# Designing a minibinder against a bacterial putative 2'-deoxynucleoside 5'-phosphate N-hydrolase 1

Target sequence: MEERTNIYFAGSIRGGRKDVELYSRIIGRLKRYGDVLTEHVGDYSLSVEGQKQLPDRYICQRDLQWLRSSQLVVAEVTVPSLGVGYEIAAAVERKIPVIALFRTTEGTQLSAMVRGSDGIFVFDYSDIDVALSNLDYIMEEGSWKRM

Starting binder sequence: MKKYDYKGLKKAKDKKEIIEIAEKLIENQDKSNAINLIVAMIIDAILEYKGLKKEDKEKLKKLKPSEFKPLTEEEAEEKIKEVVKLIKEVLKEE

Every structure and binding outcome here comes from prediction, and none has been measured.

## 1. K31E, K64E and K69V

How do K31E, K64E and K69V affect the binder's recognition of the target?

Predicted recognition suffers badly, so the starting binder remains the working design. Binder K64 forms a salt bridge with target E141, while K31 only grazes target R115 and K69 has no lasting contact. The variant cannot be placed reliably. Turning the salt bridge into a repulsion is a plausible cause, but K64E is not tested alone.

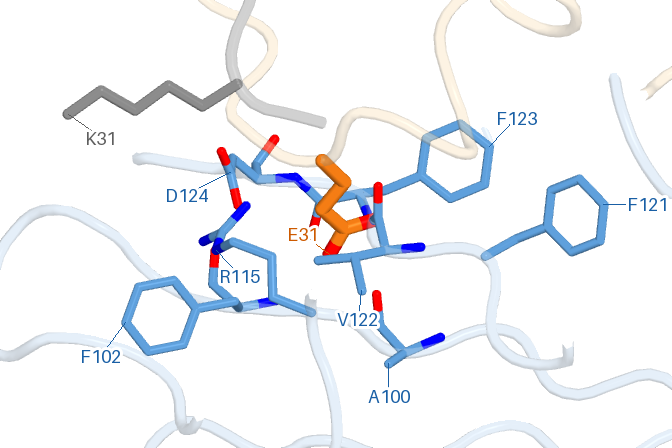
K31E overlaid on the earlier pose near target R115 and F121 to D124, with the old side chain gray, the new one orange and target residues blue. These views use one predicted model apiece and draw its polar contacts as dashes; the text follows the consensus of the predictions, so the two can differ.

## 2. Y4E, D5T and D44L

With Y4E, D5T and D44L, would the binder hold the target more firmly?

No, the predicted hold is far weaker. In the working design, Y4 brushes target V130, D5 lies against target V130 and S133, and D44, in helix 3, both touches and hydrogen-bonds to target Y137. Leucine's side chain cannot make that bond, which may be one reason no convincing complex emerges.

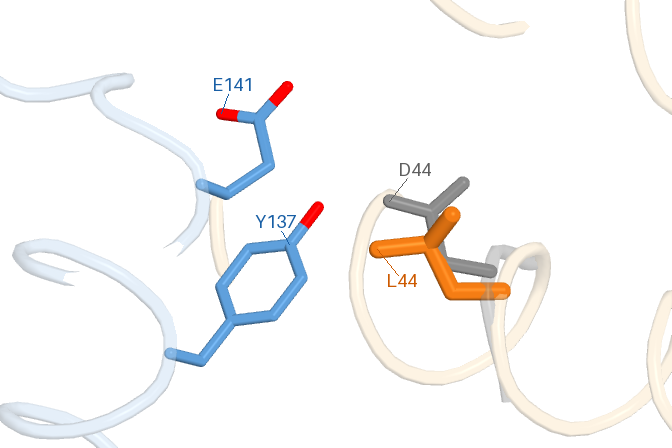
D44L overlaid on the earlier pose beside target Y137 and E141.

## 3. K2I and E67W

How should the design with K2I and E67W rank against the working design?

It ranks higher in predicted binding and becomes the working design. Neither original loop residue engages the target steadily, nor does the new I2. W67, however, nestles against target F121, I138, W144 and M147 and hydrogen-bonds to E141 and S143. A large ring with a polar NH suits such a hydrophobic patch with a polar rim, making E67W the likelier contributor, though it is not isolated. The gain comes despite binder K7 losing its salt bridge to target D136, and binder N33 its bonds to target S117 and I120.

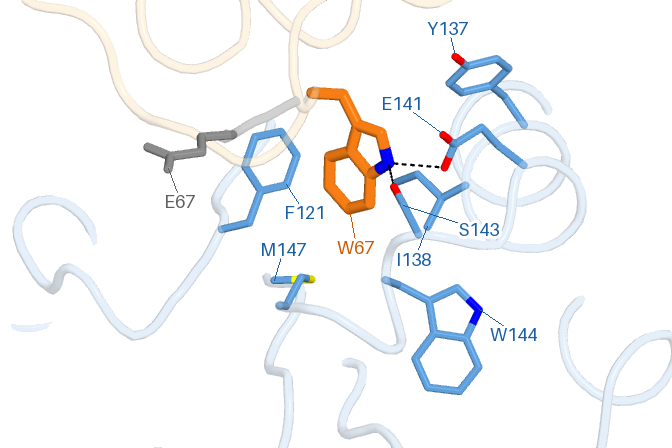
E67W among target F121, I138, E141, S143, W144 and M147, with the old binder overlaid on the new pose.

## 4. Y6P, M41F and D44E

If Y6P, M41F and D44E go into the binder, is the complex more or less stable?

It is predicted to be much less stable. All three original residues rest against target Y137, and the variant has no dependable placement. Proline may disturb helix 1, while the larger side chains at 41 and 44 may crowd the target tyrosine.

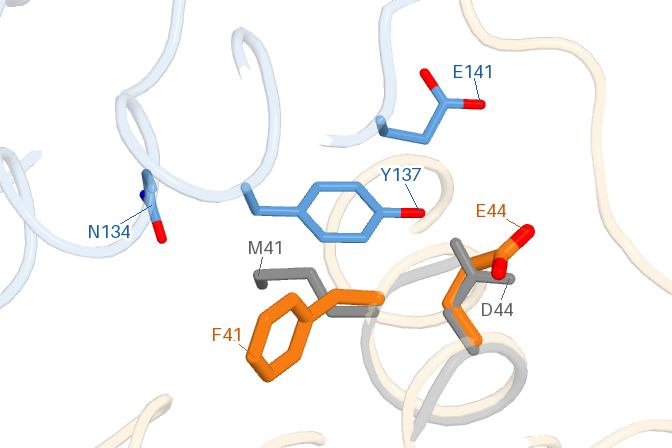
M41F and D44E overlaid on the earlier pose near target N134, Y137 and E141.

## 5. F68L

Would one expect the F68L design to bind less well than the working design?

Yes, weaker binding is expected. Binder F68 lies in a loop against target S143 and M147. Leucine keeps both contacts and adds target F121, but binder L37 loses F121 and W67 loses M147. Despite new contacts elsewhere, this suggests that phenylalanine better supports its neighbours' packing.

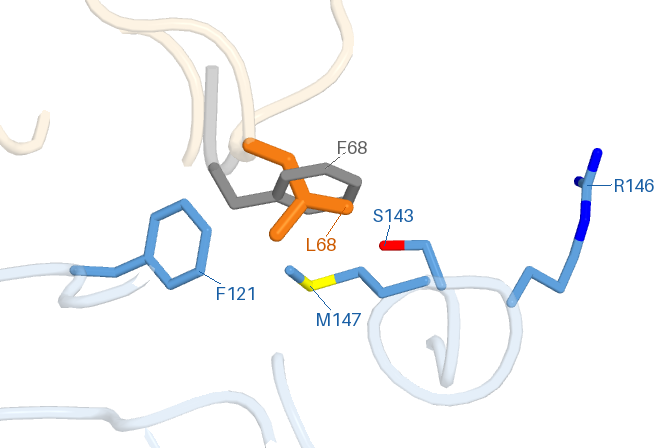
F68L with target F121, S143, R146 and M147.

## 6. A34N and K54P

Is it true that the design with A34N and K54P binds about as well as the working design?

Yes, predicted binding is about equal, and neither substitution is kept here. Binder N34 retains alanine's contact with target F123 and adds a hydrogen bond to the backbone of target D124. Position 54, in helix 4, has no regular contact either way. An added bond does not guarantee a gain.

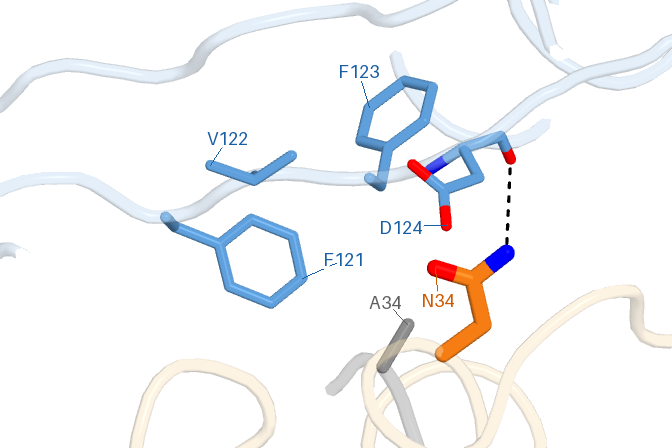
A34N beside target F121 to D124.

## 7. M41A, D44H and F68Y

What do M41A, D44H and F68Y do to recognition of the target?

Modelled recognition falls sharply, and no trustworthy arrangement emerges. Alanine removes most of a side chain that covers target Y137, histidine alters a hydrogen-bond partner of that tyrosine, and Y68 adds a hydroxyl to the ring that meets target S143 and M147. Any of these could contribute.

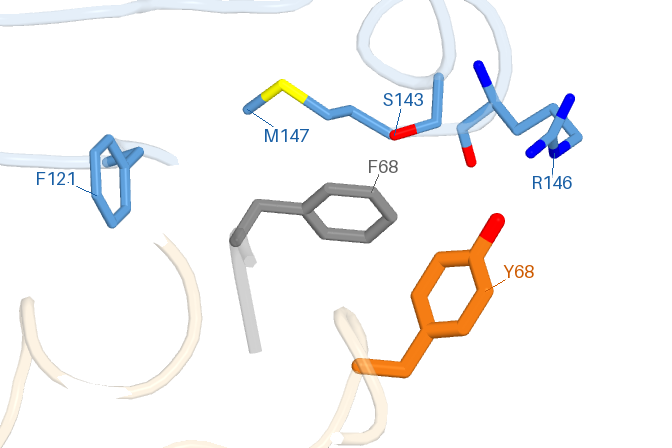
F68Y overlaid on the earlier pose near target F121, S143, R146 and M147.

## 8. D5M, A40V and D44N

Would D5M, A40V and D44N give the binder a firmer grip?

No, the computed grip is far looser. Binder D5 touches target S133, while A40 sits against target Y137 and bonds to it through its own backbone. Branched valine may not fit there, and asparagine at 44 may accept the tyrosine's hydrogen bond less well. Without a reliable complex, both ideas remain guesses.

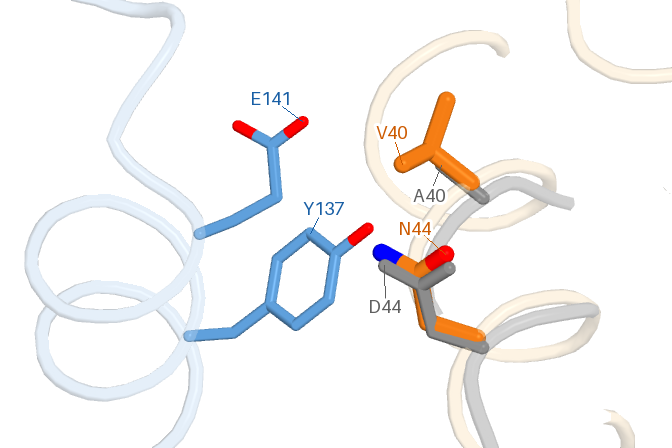
D44N and A40V overlaid on the earlier pose beside target Y137 and E141.

## 9. N33V

Where does the N33V design stand relative to the working design?

It stands lower in predicted binding. Binder N33 reaches from a loop to hydrogen-bond with the backbone of target V122, whereas valine merely skims that residue. The exposed backbone of this strand appears to prefer a polar partner.

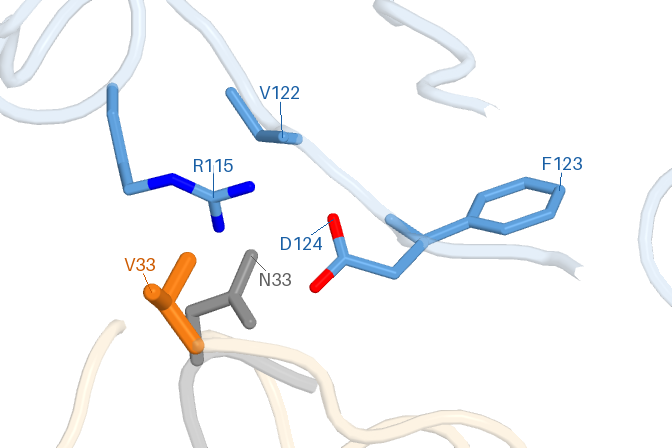
N33V with target R115, V122, F123 and D124.

## 10. D5S, Q29N and A34N

Do D5S, Q29N and A34N make the complex more or less stable?

The modelled complex is more stable, and all three enter the working design. Binder N34 again adds a bond to the backbone of target D124 while staying against F123. S5 touches target S133 more lightly than aspartate does, position 29 has no persistent contact before or after, and binder I2 gains contact with target D129. Since A34N brings no gain alongside K54P in design 6, it cannot take sole credit.

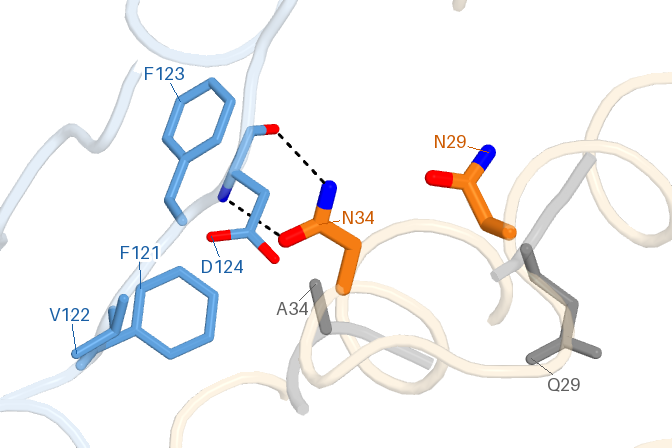
A34N and Q29N with target F121 to D124.

## 11. I2L and P70E

Should one anticipate weaker binding with I2L and P70E?

No, comparable binding is predicted, and the working design stays unchanged. Leucine meets target D129 and V130 just as isoleucine does, in keeping with their similar size and chemistry. Binder P70 has no settled contact, and glutamate there only grazes target R115 and I120.

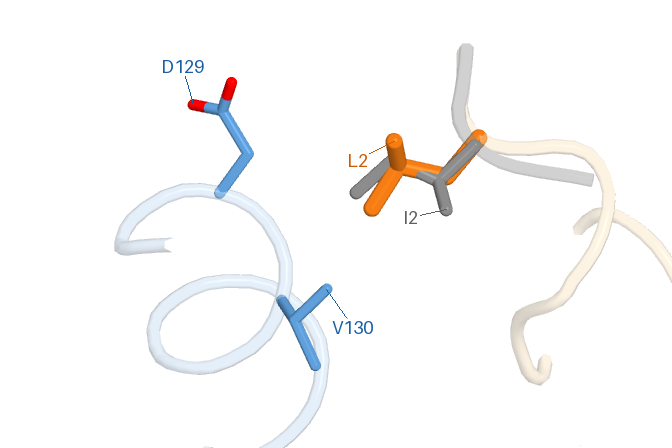
I2L beside target D129 and V130.

## 12. L37I, M41I and D44F

Does the design with L37I, M41I and D44F bind about as well as the working design?

No, it is predicted to bind worse. All three helix 3 positions still touch target Y137, and contact with target N134 passes from binder position 37 to 41. However, F44 cannot hydrogen-bond to Y137, and the bond from binder A40 also disappears. Packing alone seems a poor replacement for these polar contacts.

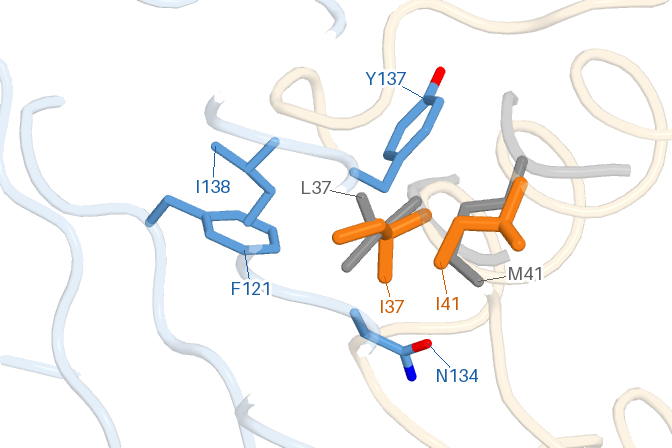
L37I and M41I with target F121, N134, Y137 and I138.

## 13. N34H and F68E

How does recognition respond to N34H and F68E?

Predicted recognition suffers. Histidine at 34 spreads over target F121, F123 and D124 but gives up the backbone bond to D124. Glutamate at 68 gains a salt bridge with target R146 but leaves target S143, to which binder W67 also loses its hydrogen bond. The new contacts apparently fail to repay these losses.

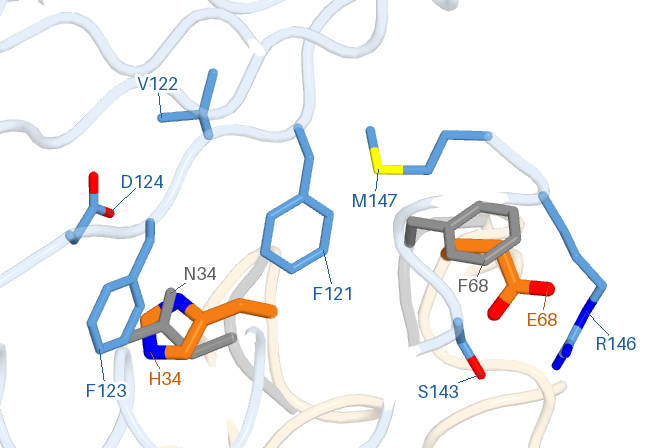
N34H and F68E with target F121 to D124, S143, R146 and M147.

## 14. I2L, N34F and L37P

Would a binder carrying I2L, N34F and L37P hold on more tightly?

No, its predicted hold is much weaker. Binder L37 fits against target F121, N134, Y137 and I138, whereas proline scarcely reaches Y137 and may distort helix 3. F34 loses the backbone bond to target D124. I2L appears harmless in design 11, so suspicion falls on the other two substitutions.

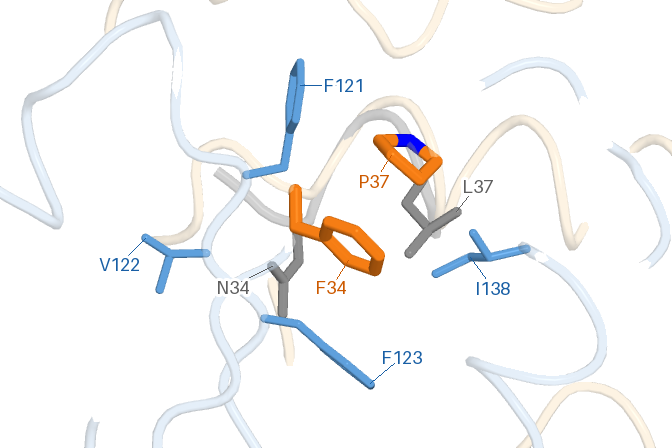
N34F and L37P near target F121, V122, F123 and I138, with the old binder overlaid on the new pose.

## 15. I2L, Y6L and L37R

How does the design with I2L, Y6L and L37R compare with the working design?

It falls far below in computed binding, with no credible placement on the target. Arginine would bring a charge into the largely hydrophobic site that binder L37 fills, and Y6L removes an aromatic neighbour of target Y137. Either could explain the drop.

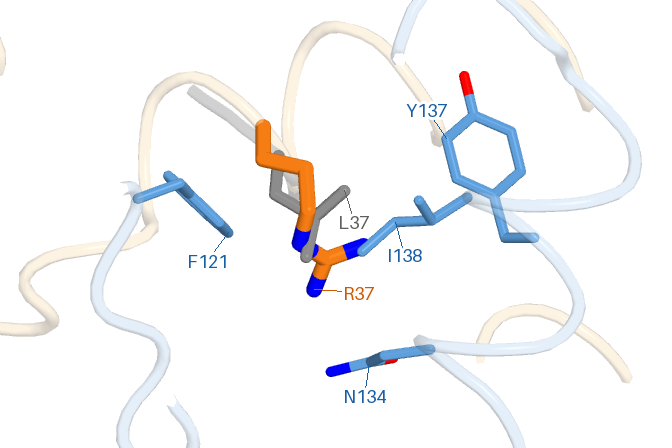
L37R overlaid on the earlier pose among target F121, N134, Y137 and I138.

## 16. I2Y, D44W and P70F

Is the complex more or less stable with I2Y, D44W and P70F?

It is far less stable in the prediction. Binder W44 lies against target Y137 and E141 and removes a negative charge near E141, but the hydrogen bonds from binder positions 40 and 44 to Y137 vanish. Y2 loses target V130, and position 70 remains disengaged. As in design 12, the bonds to Y137 may matter more than relieving the repulsion.

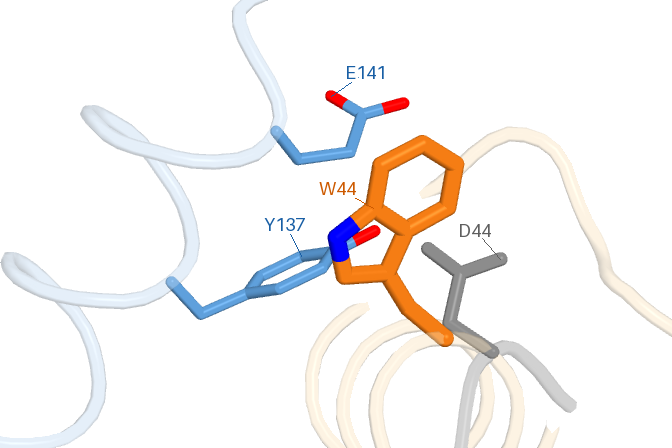
D44W beside target Y137 and E141.

## 17. K54P

Would one expect K54P to weaken binding?

No, better binding is expected, and K54P joins the working design. Neither lysine nor proline here makes sustained contact with the target. Elsewhere, binder S5 gains packing with target V130, S5 and the Y6 backbone bond to target S133, and L37 loses target N134. Proline might act through the binder's shape, but the contacts do not establish why it helps here when design 6 shows no gain.

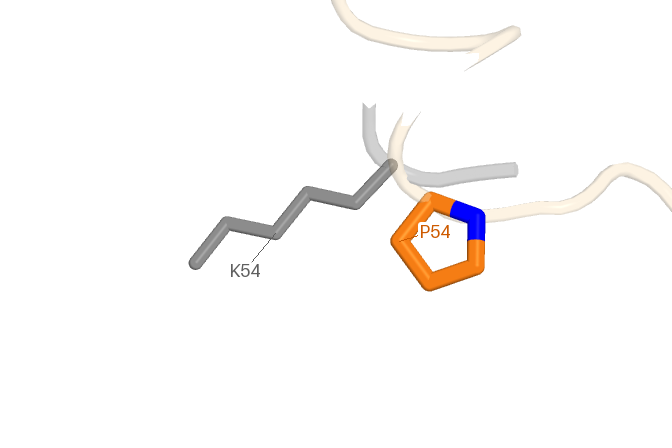
K54P, with no target residue near enough to be drawn.

## 18. N34I and A40Y

With N34I and A40Y, would the binder grip the target more firmly?

No, the predicted grip is weaker, and neither substitution is kept. Binder N34 now bonds to the backbone of target V122 and D124, while isoleucine only rests against F123. Y40 gains a hydrogen bond to target E141 but loses the backbone bond to Y137, and binder S5 and Y6 lose their bonds to target S133. The losses seem to outweigh the gains, though the two substitutions cannot be separated.

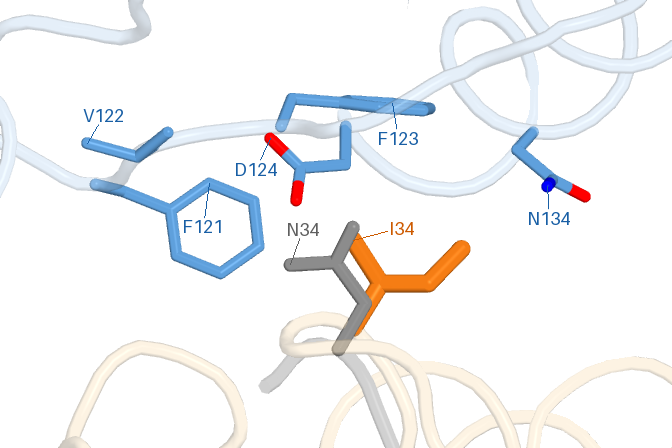
N34I with target F121 to D124 and N134.

## What the predictions favor

The best design is design 17, which carries K2I, D5S, Q29N, A34N, K54P and E67W. It is predicted to bind far better than the starting binder, with a confidently modelled interface.

Final binder sequence: MIKYSYKGLKKAKDKKEIIEIAEKLIENNDKSNNINLIVAMIIDAILEYKGLKPEDKEKLKKLKPSWFKPLTEEEAEEKIKEVVKLIKEVLKEE

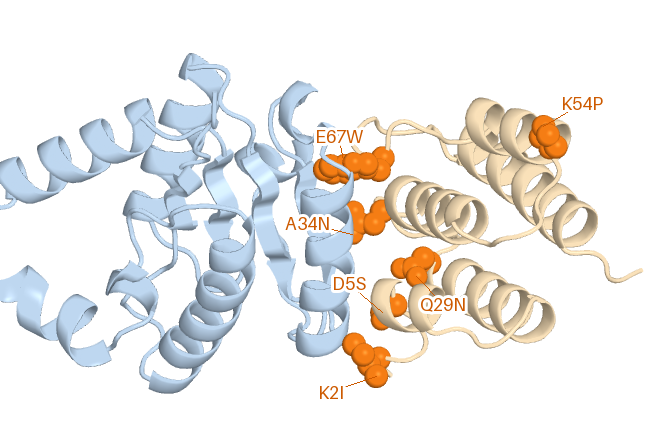
The whole final complex, with the target pale blue, the binder pale orange and side chains that differ from the start as orange spheres.

The predictions favor hydrophobic cover for target F121, I138, W144 and M147, supplied by binder L37 and W67 with F68 alongside. Target Y137 calls for both packing and hydrogen bonds, from binder Y6, a small A40, M41 and D44. Every design that replaces D44 fares worse, although each also carries other substitutions.

Along the target strand at V122 and D124, the predictions favor asparagines at binder positions 33 and 34, able to bond to backbone. At the edges, binder K10 and K64 pair with target E140 and E141, S5 bonds to target S133, and isoleucine or leucine serves at position 2. Proline at 54 appears to help indirectly.

The predictions argue against proline or arginine at binder position 37, a negative charge at 64, loss of the aromatic ring at 6 or 68, and trading the hydrogen bonds at 33, 34 or 44 for hydrophobic bulk. Among these warnings, only N33V and F68L rest on single substitutions.